Biochemist: The target is the DUF4258 domain-containing protein from Salinibacter ruber: MTSVPYPDNIAYTAHAVQQMDQRGIAKNVVEKALANGEVIEEYETDEEARYLVHWNEEIQQYTRHIHVVAADQAHGRTVVITAYDPRSQADRWSNDFRTRVD

The starting design is a 75-residue minibinder: SDLEEKIEEMAEIIAKPLGIDPETAKAALEAIIAEFREISDDEESISEDLELAMNTPAAIEAFEDDVADYLDKLS

Predicted structure:
């Protein structure tokens, strides 16, 4: 059994900070998503792994869906590119927000 | 500048799916990025942030939505 407290060193782009603030998404929620969420898309690049994580944030009587877009950089550092609630993009996603609707 | 080049590049990418001309997309992006500069005044860092986003489909889509929302507020 492998525990993955994934990752230890997290940085945020200025865009990510602004959008998270505007969208009411705390850094600790994003960090829980990166540690415990499900990678639902991976983007192949020559240089670094980039991926989309899905997470369910529990808020008392309500579950909020969270998407985090991140890159694993060469220094063992993870950069959060952005984070959002995919219900703002409901047209693009299945009802559980894990699968794109083409 | 590198930042201006990246803004133009992102504007070209998002204009077509949004159904707007690139100059309109560029103006919207510039306004949105001005808000980022209130948090960070490091132009090189913002340019690098855009480059990361431009190579990441989900991040591009988030910028599309931001621009659409910005333009909605103007109308």

How does it sit on the target?

Structural biologist: Binder helix 2 lies against target Ala14, His15 and Gln18. Helix 3 and the following loop reach target Thr13, Arg50 and Ile81, while helix 4 meets target Tyr43, His15 and several arginines. These structures and all effects on binding are computed, not measured. Each trial mutates the template, meaning the best design so far.

Biochemist: The first trial is D49A/N55L. Binder Asp49 rests on target Thr13 and hydrogen-bonds to the Ala14 backbone, while Asn55 grazes target Arg50. Does the pair improve binding?

Structural biologist: No, predicted binding is worse, and no reliable pose emerges. Alanine cannot make that side-chain hydrogen bond, a plausible cost, though N55L may contribute.

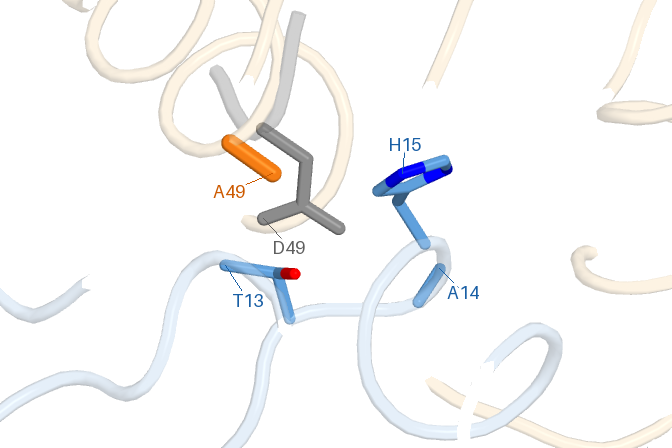
D49A beside target Thr13, Ala14 and His15, with the old side chain gray, the new one orange and target residues blue. In every panel, a dashed line is a polar contact in that particular model; some don't hold up in repeat predictions, and the text doesn't count them.

Biochemist: In binder helix 2, Glu35 brushes target Gln18, and Ile39 has no steady partner. Is binding preserved in E35D/I39R?

Structural biologist: Yes, it is predicted to be essentially preserved, and the template stays. Asp35 skims target Gln18 and Gln22, while Arg39 lies against Gln18 and forms a salt bridge with target Asp21. Such a bridge may barely repay the cost of displacing water.

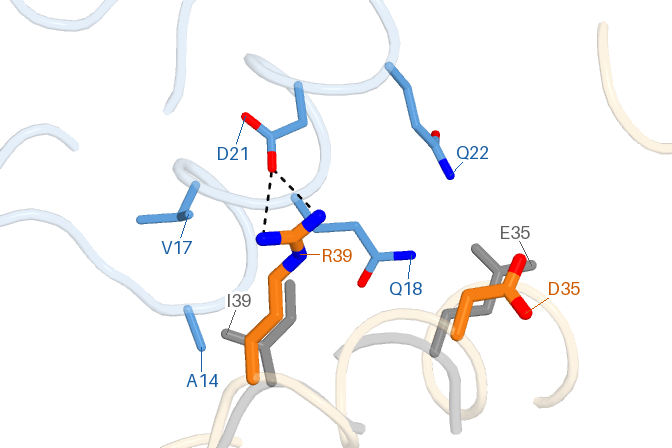
I39R and E35D near target Gln18, Asp21 and Gln22.

Biochemist: Binder Leu52 contacts target Ile81, and its backbone hydrogen-bonds to target Arg50. Pro57 sits against target Tyr43. Would L52V/P57Y impair recognition?

Structural biologist: Yes, predicted recognition is greatly impaired, with no dependable placement. Valine may fall short of Ile81, or tyrosine may crowd the start of helix 4.

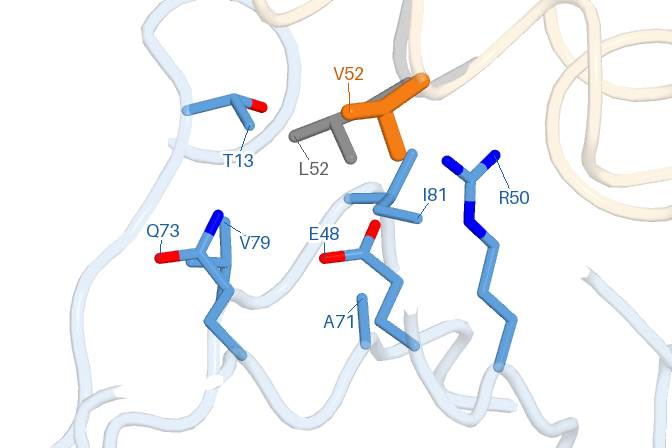
L52V laid onto the template's pose, near target Arg50, Val79 and Ile81.

Biochemist: Binder Thr56 touches target Tyr43, Val69 and Ile81 and hydrogen-bonds to Arg50. Ala59 grazes target Val69, Ile81 and Thr82, and Glu61 pairs with target Arg92 and Arg100. Does T56W/A59I/E61D improve binding?

Structural biologist: No, computed binding is far worse, and the pose is uncertain. The larger side chains may not fit against the target's strands, though the three effects cannot be separated.

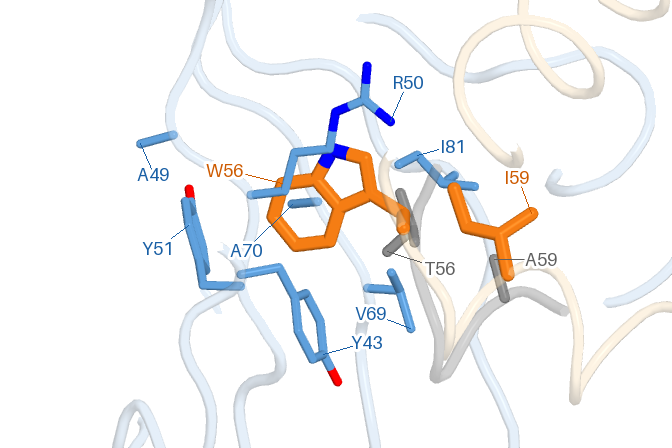
T56W and A59I laid onto the template's pose, near target Tyr43, Arg50, Val69 and Ile81.

Biochemist: D49L/L52D/A58D changes the binder's contacts with target Thr13, Ala14 and Ile81, along with Ala58, which nestles against Tyr43 and the target's own Leu52. Is binding preserved?

Structural biologist: No, it is predicted to fall sharply, leaving no trustworthy pose. Burying carboxylates against hydrophobic residues is probably costly, and position 49 also loses its hydrogen-bonding group.

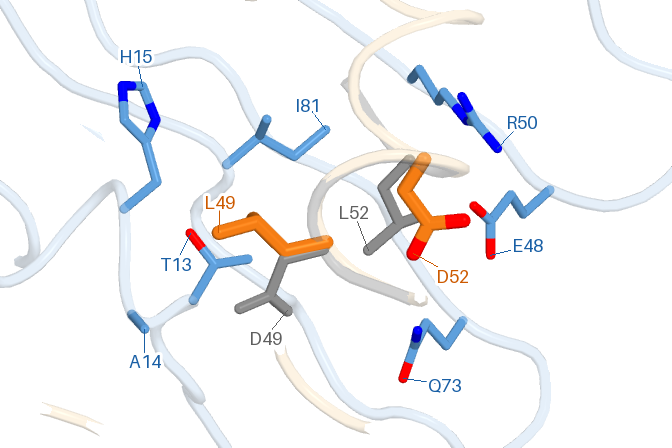
L52D and D49L laid onto the template's pose, near target Thr13, Ala14, Arg50 and Ile81.

Biochemist: Binder Phe36 covers target Ala14, His15 and Gln18, Asp49 holds the Ala14 backbone, and binder Lys73 has no regular contact. F36M/D49Q/K73R would impair recognition. True?

Structural biologist: True, modelled recognition is impaired. Met36 keeps Ala14 and His15 but loses Gln18, Gln49 retains the aspartate's contacts, and Arg73 stays unengaged. The lost charge at position 49 could matter, but no mutation is tested alone.

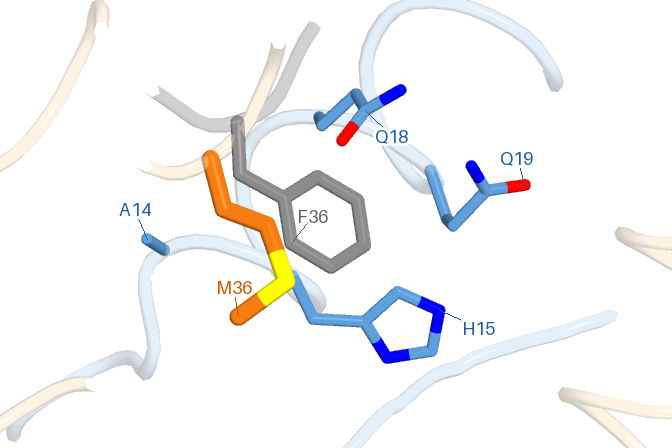
F36M beside target Ala14, His15 and Gln18.

Biochemist: F36R/A59L replaces that same phenylalanine and the alanine skirting target Val69, Ile81 and Thr82. Does it improve binding?

Structural biologist: No, expected binding is much worse, without a convincing pose. Arginine puts charge where a hydrophobic side chain seems useful, and leucine may need more room than position 59 offers.

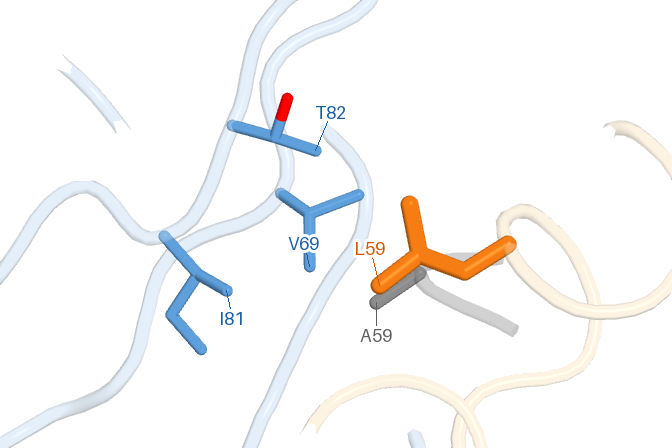
A59L near target Val69, Ile81 and Thr82.

Biochemist: Next is D49E/D65Q/D69E. Binder Asp49 meets target Thr13 and Ala14, Asp65 hydrogen-bonds to target Gln89, and binder Asp69 lacks a steady partner. Is binding preserved?

Structural biologist: Preserved and improved, in the prediction, so this becomes the template. Glu49 keeps the backbone hydrogen bond and adds packing against Ala14, Gln65 rests on target Ser88, and Glu69 forms a salt bridge with target Arg23. Longer side chains may reach their partners more comfortably, though the credit belongs to the set.

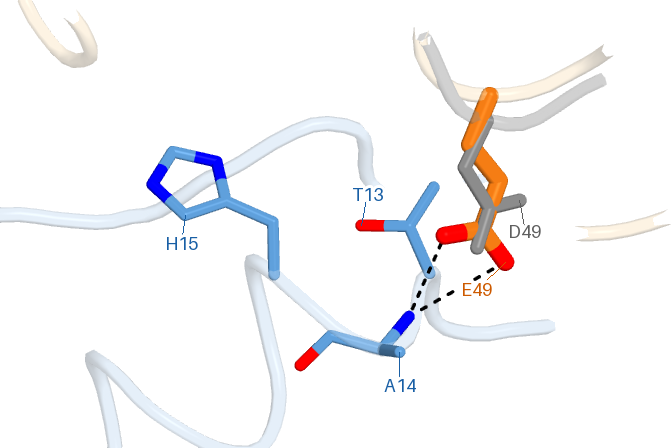
D49E beside target Thr13, Ala14 and His15.

Biochemist: Binder Ile32 only just reaches target Gln18, and Pro57 leans on target Tyr43. Would I32K/P57G impair recognition?

Structural biologist: Yes, the predicted loss is large, and the binder has no clear placement. Glycine removes proline's packing surface and rigidity, which may loosen the start of helix 4. The lysine's part is unknown.

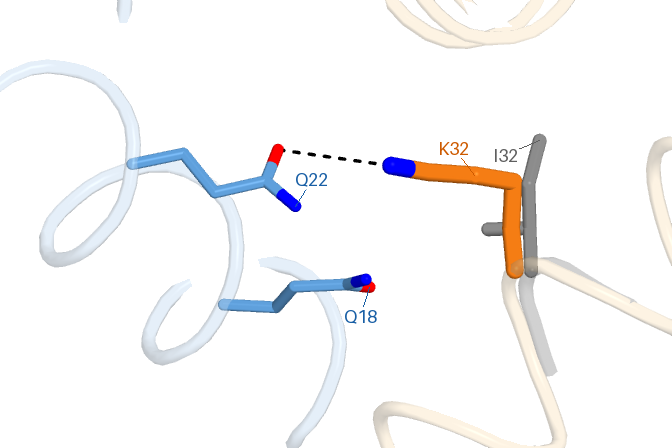
I32K near target Gln18 and Gln22.

Biochemist: Binder Glu49 engages target Thr13 and Ala14, Asp66 hydrogen-bonds to target His15, and Glu69 pairs with target Arg23. Does E49L/D66I/E69D improve binding?

Structural biologist: No, it makes computed binding worse. Leu49 touches Thr13 and His15 without the backbone bond, Ile66 merely brushes target His15 and Gln19, and Asp69 loses the bridge. Binder Ala58 gains target Val69, but Phe36 and Ile39 lose target Ala14 and Val17, respectively. Hydrophobic contact seems a poor substitute for these polar links.

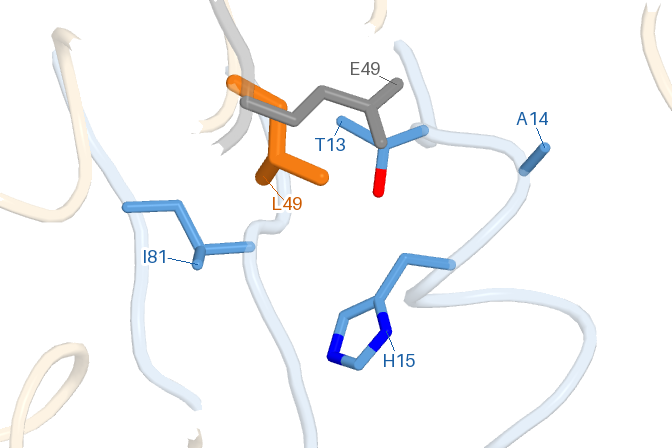
E49L near target Thr13, Ala14 and His15.

Biochemist: Binder Ser40 grazes target Ala14, Thr56 contacts target Tyr43 and Arg50, and Glu69 bridges to target Arg23. Is binding preserved in S40F/T56Y/E69L?

Structural biologist: No, predicted binding is greatly reduced, with no reliable pose. As with tryptophan, a ring at position 56 may be too bulky. The added phenylalanine and the lost acid could also hurt.

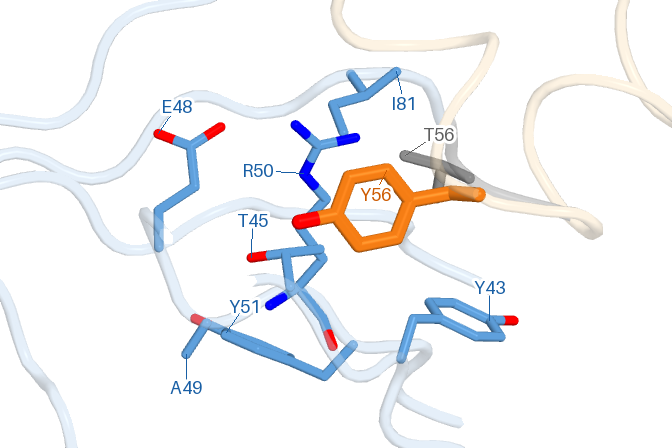
T56Y laid onto the template's pose, near target Tyr43, Arg50 and Ile81.

Biochemist: In this template, Ile39 contacts target Val17 and Gln18, binder Leu52 meets target Arg50 and Ile81, and Phe63 lies on target His15. I39V/L52H/F63R would impair recognition. True?

Structural biologist: True, and severely, according to the prediction. Val39 loses steady contact, His52 hydrogen-bonds to target Glu47 and Arg50 but leaves Ile81, and Arg63 still meets His15. Binder Glu61 and Gln65 gain hydrogen bonds to target Gln89 and Ser88, while Glu49 loses its bond to Ala14. The new polar contacts apparently cannot repay those losses.

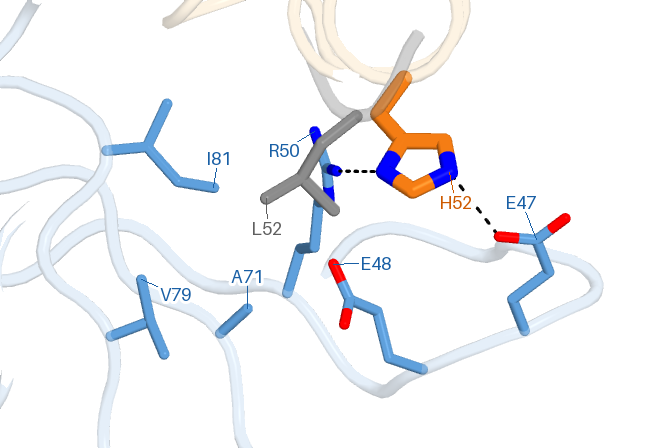
L52H near target Glu47, Arg50 and Ile81.

Biochemist: L52Y/A58M/E61D changes the leucine on target Arg50 and Ile81, the alanine on target Tyr43 and Leu52, and the glutamate paired with target Arg92 and Arg100. Does it improve binding?

Structural biologist: No, modelled binding is worse. Tyr52 rests on Arg50 and hydrogen-bonds to target Gln73, but loses Ile81 and the backbone bond to Arg50. Met58 adds target Tyr51 and Val69, Asp61 keeps both bridges, and binder Thr56 trades Tyr43 for Ile81. The extra bulk may shift the binder out of a better fit.

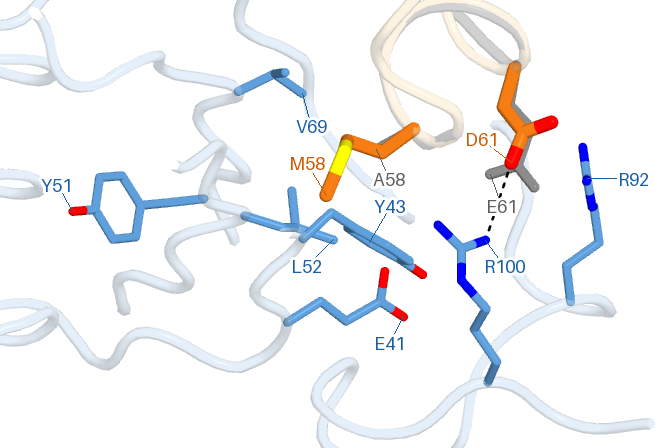
A58M and E61D near target Tyr43, Leu52, Val69, Arg92 and Arg100.

Biochemist: Binder Ile46 has no lasting target contact, and Phe63 lies on target His15. Is binding preserved in I46L/F63Y?

Structural biologist: Predicted binding is preserved and greatly improved, and both mutations join the template. Leu46 grazes target Ala14, and Tyr63 stays on His15. Elsewhere, binder Ile39 gains Ala14, and Glu49 adds a hydrogen bond to the His15 backbone. The mutated residues' own contacts hardly explain the gain, so better seating around this target helix may be responsible.

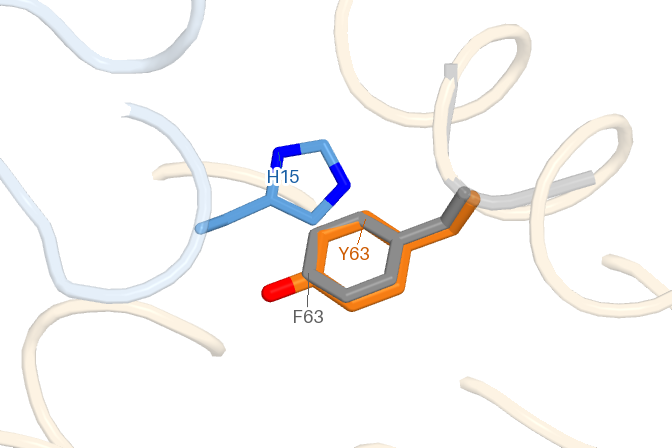
F63Y beside target His15.

Biochemist: Binder Phe36 covers target Ala14, His15 and Gln18, while binder Glu38 and Ser40 have no steady partners here. Would F36M/E38K/S40V impair recognition?

Structural biologist: No, recognition is expected to improve, making this the template. Val40 now presses against Ala14, Met36 keeps Ala14 and His15, and Lys38 stays unengaged. Target Gln18 loses its contact with position 36 and a hydrogen bond with binder Glu35. Valine's packing may outweigh that. F36M appears in both a loss and a gain, so its own effect is unresolved.

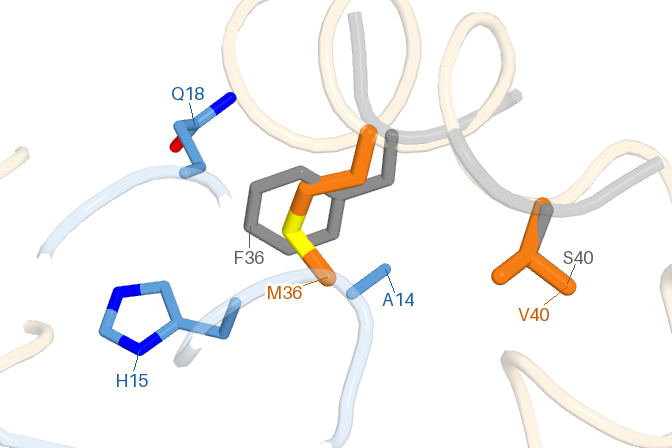
F36M and S40V near target Ala14, His15 and Gln18.

Biochemist: Binder Thr56 and Pro57 lie against target Tyr43, Thr56 hydrogen-bonds to target Arg50, and Asp66 bonds to target His15 and Gln19. Does T56L/P57V/D66T improve binding?

Structural biologist: No, computed binding is far worse, with the pose unresolved. Losing the hydroxyl and proline may disrupt the turn into helix 4, and threonine may replace the carboxylate poorly.

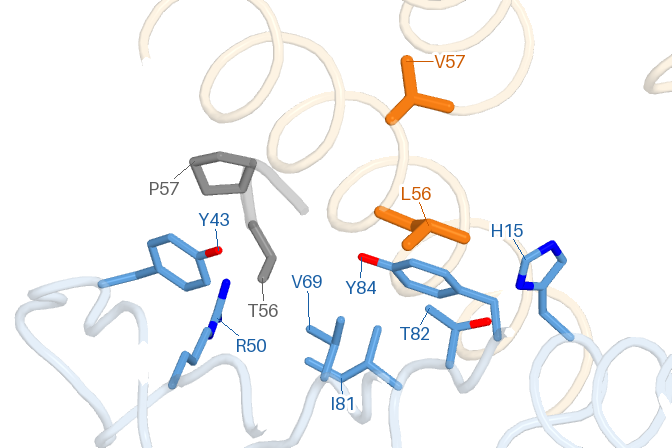
T56L and P57V laid onto the template's pose, near target Tyr43, Arg50 and Ile81.

Biochemist: Binder Ile39 contacts target Ala14, Val17 and Gln18, Ala58 fits against target Tyr43, Leu52 and Val69, and Asp66 holds target His15 and Gln19. Is binding preserved in I39F/A58M/D66L?

Structural biologist: No, it is predicted to drop steeply, and no credible pose remains. Larger residues may crowd both packing sites, while leucine cannot supply the aspartate's hydrogen bonds.

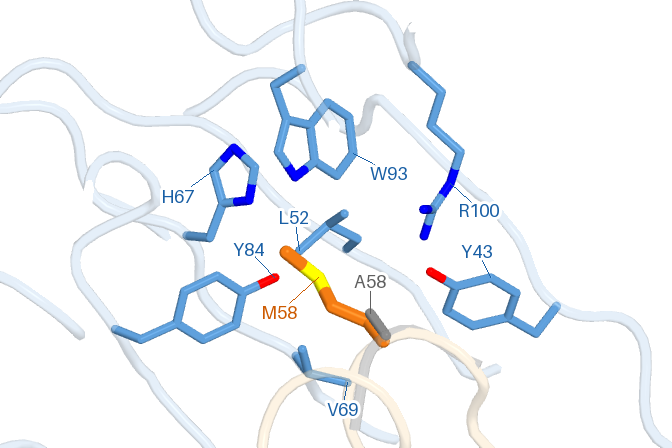
A58M laid onto the template's pose, near target Tyr43, Leu52 and Val69.

Biochemist: Which design comes out best overall?

Structural biologist: The template carrying F36M/E38K/S40V/I46L/D49E/F63Y/D65Q/D69E. Its predicted binding is far better than the starting design's, and its interface is modelled with confidence.

Its sequence is: SDLEEKIEEMAEIIAKPLGIDPETAKAALEAIIAEMRKIVDDEESLSEELELAMNTPAAIEAYEQDVAEYLDKLS

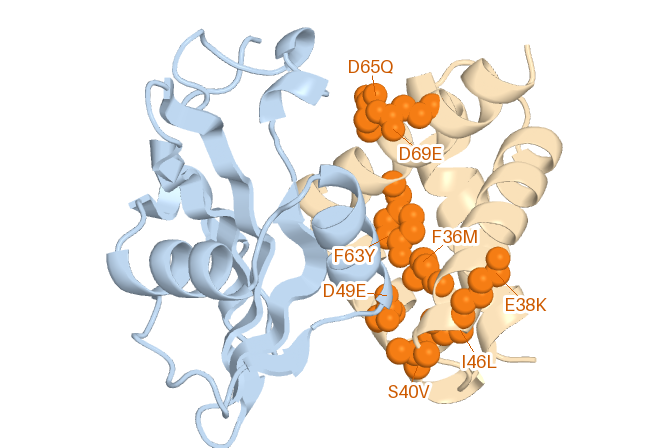
The final complex, with the target pale blue, the binder pale orange and side chains that differ from the start as orange spheres.

Biochemist: So what does this target want from a binder?

Structural biologist: Because the mutations come in groups, individual preferences are inferences. Around target Ala14 and His15, the predictions favor hydrophobic side chains at binder positions 36, 39 and 40, and Tyr63 together with Leu46. They also favor an acid at 49, where glutamate can accept backbone hydrogen bonds at the start of the target helix.

Against the target's strands, at Tyr43, Arg50, Val69 and Ile81, they favor a compact binder surface of Leu52, Thr56, Pro57, Ala58 and Ala59. Along helix 4 they favor acids: Glu61 and Glu64 for target Arg92, Glu61 also for Arg100, Asp66 for target His15 and Gln19, and Glu69 for target Arg23.

The predictions argue against bulk at binder positions 56 to 59, replacing Leu52 or Pro57, and removing the acid at 49 or 66. Extra polar contacts seem to help little when they cost the close fit.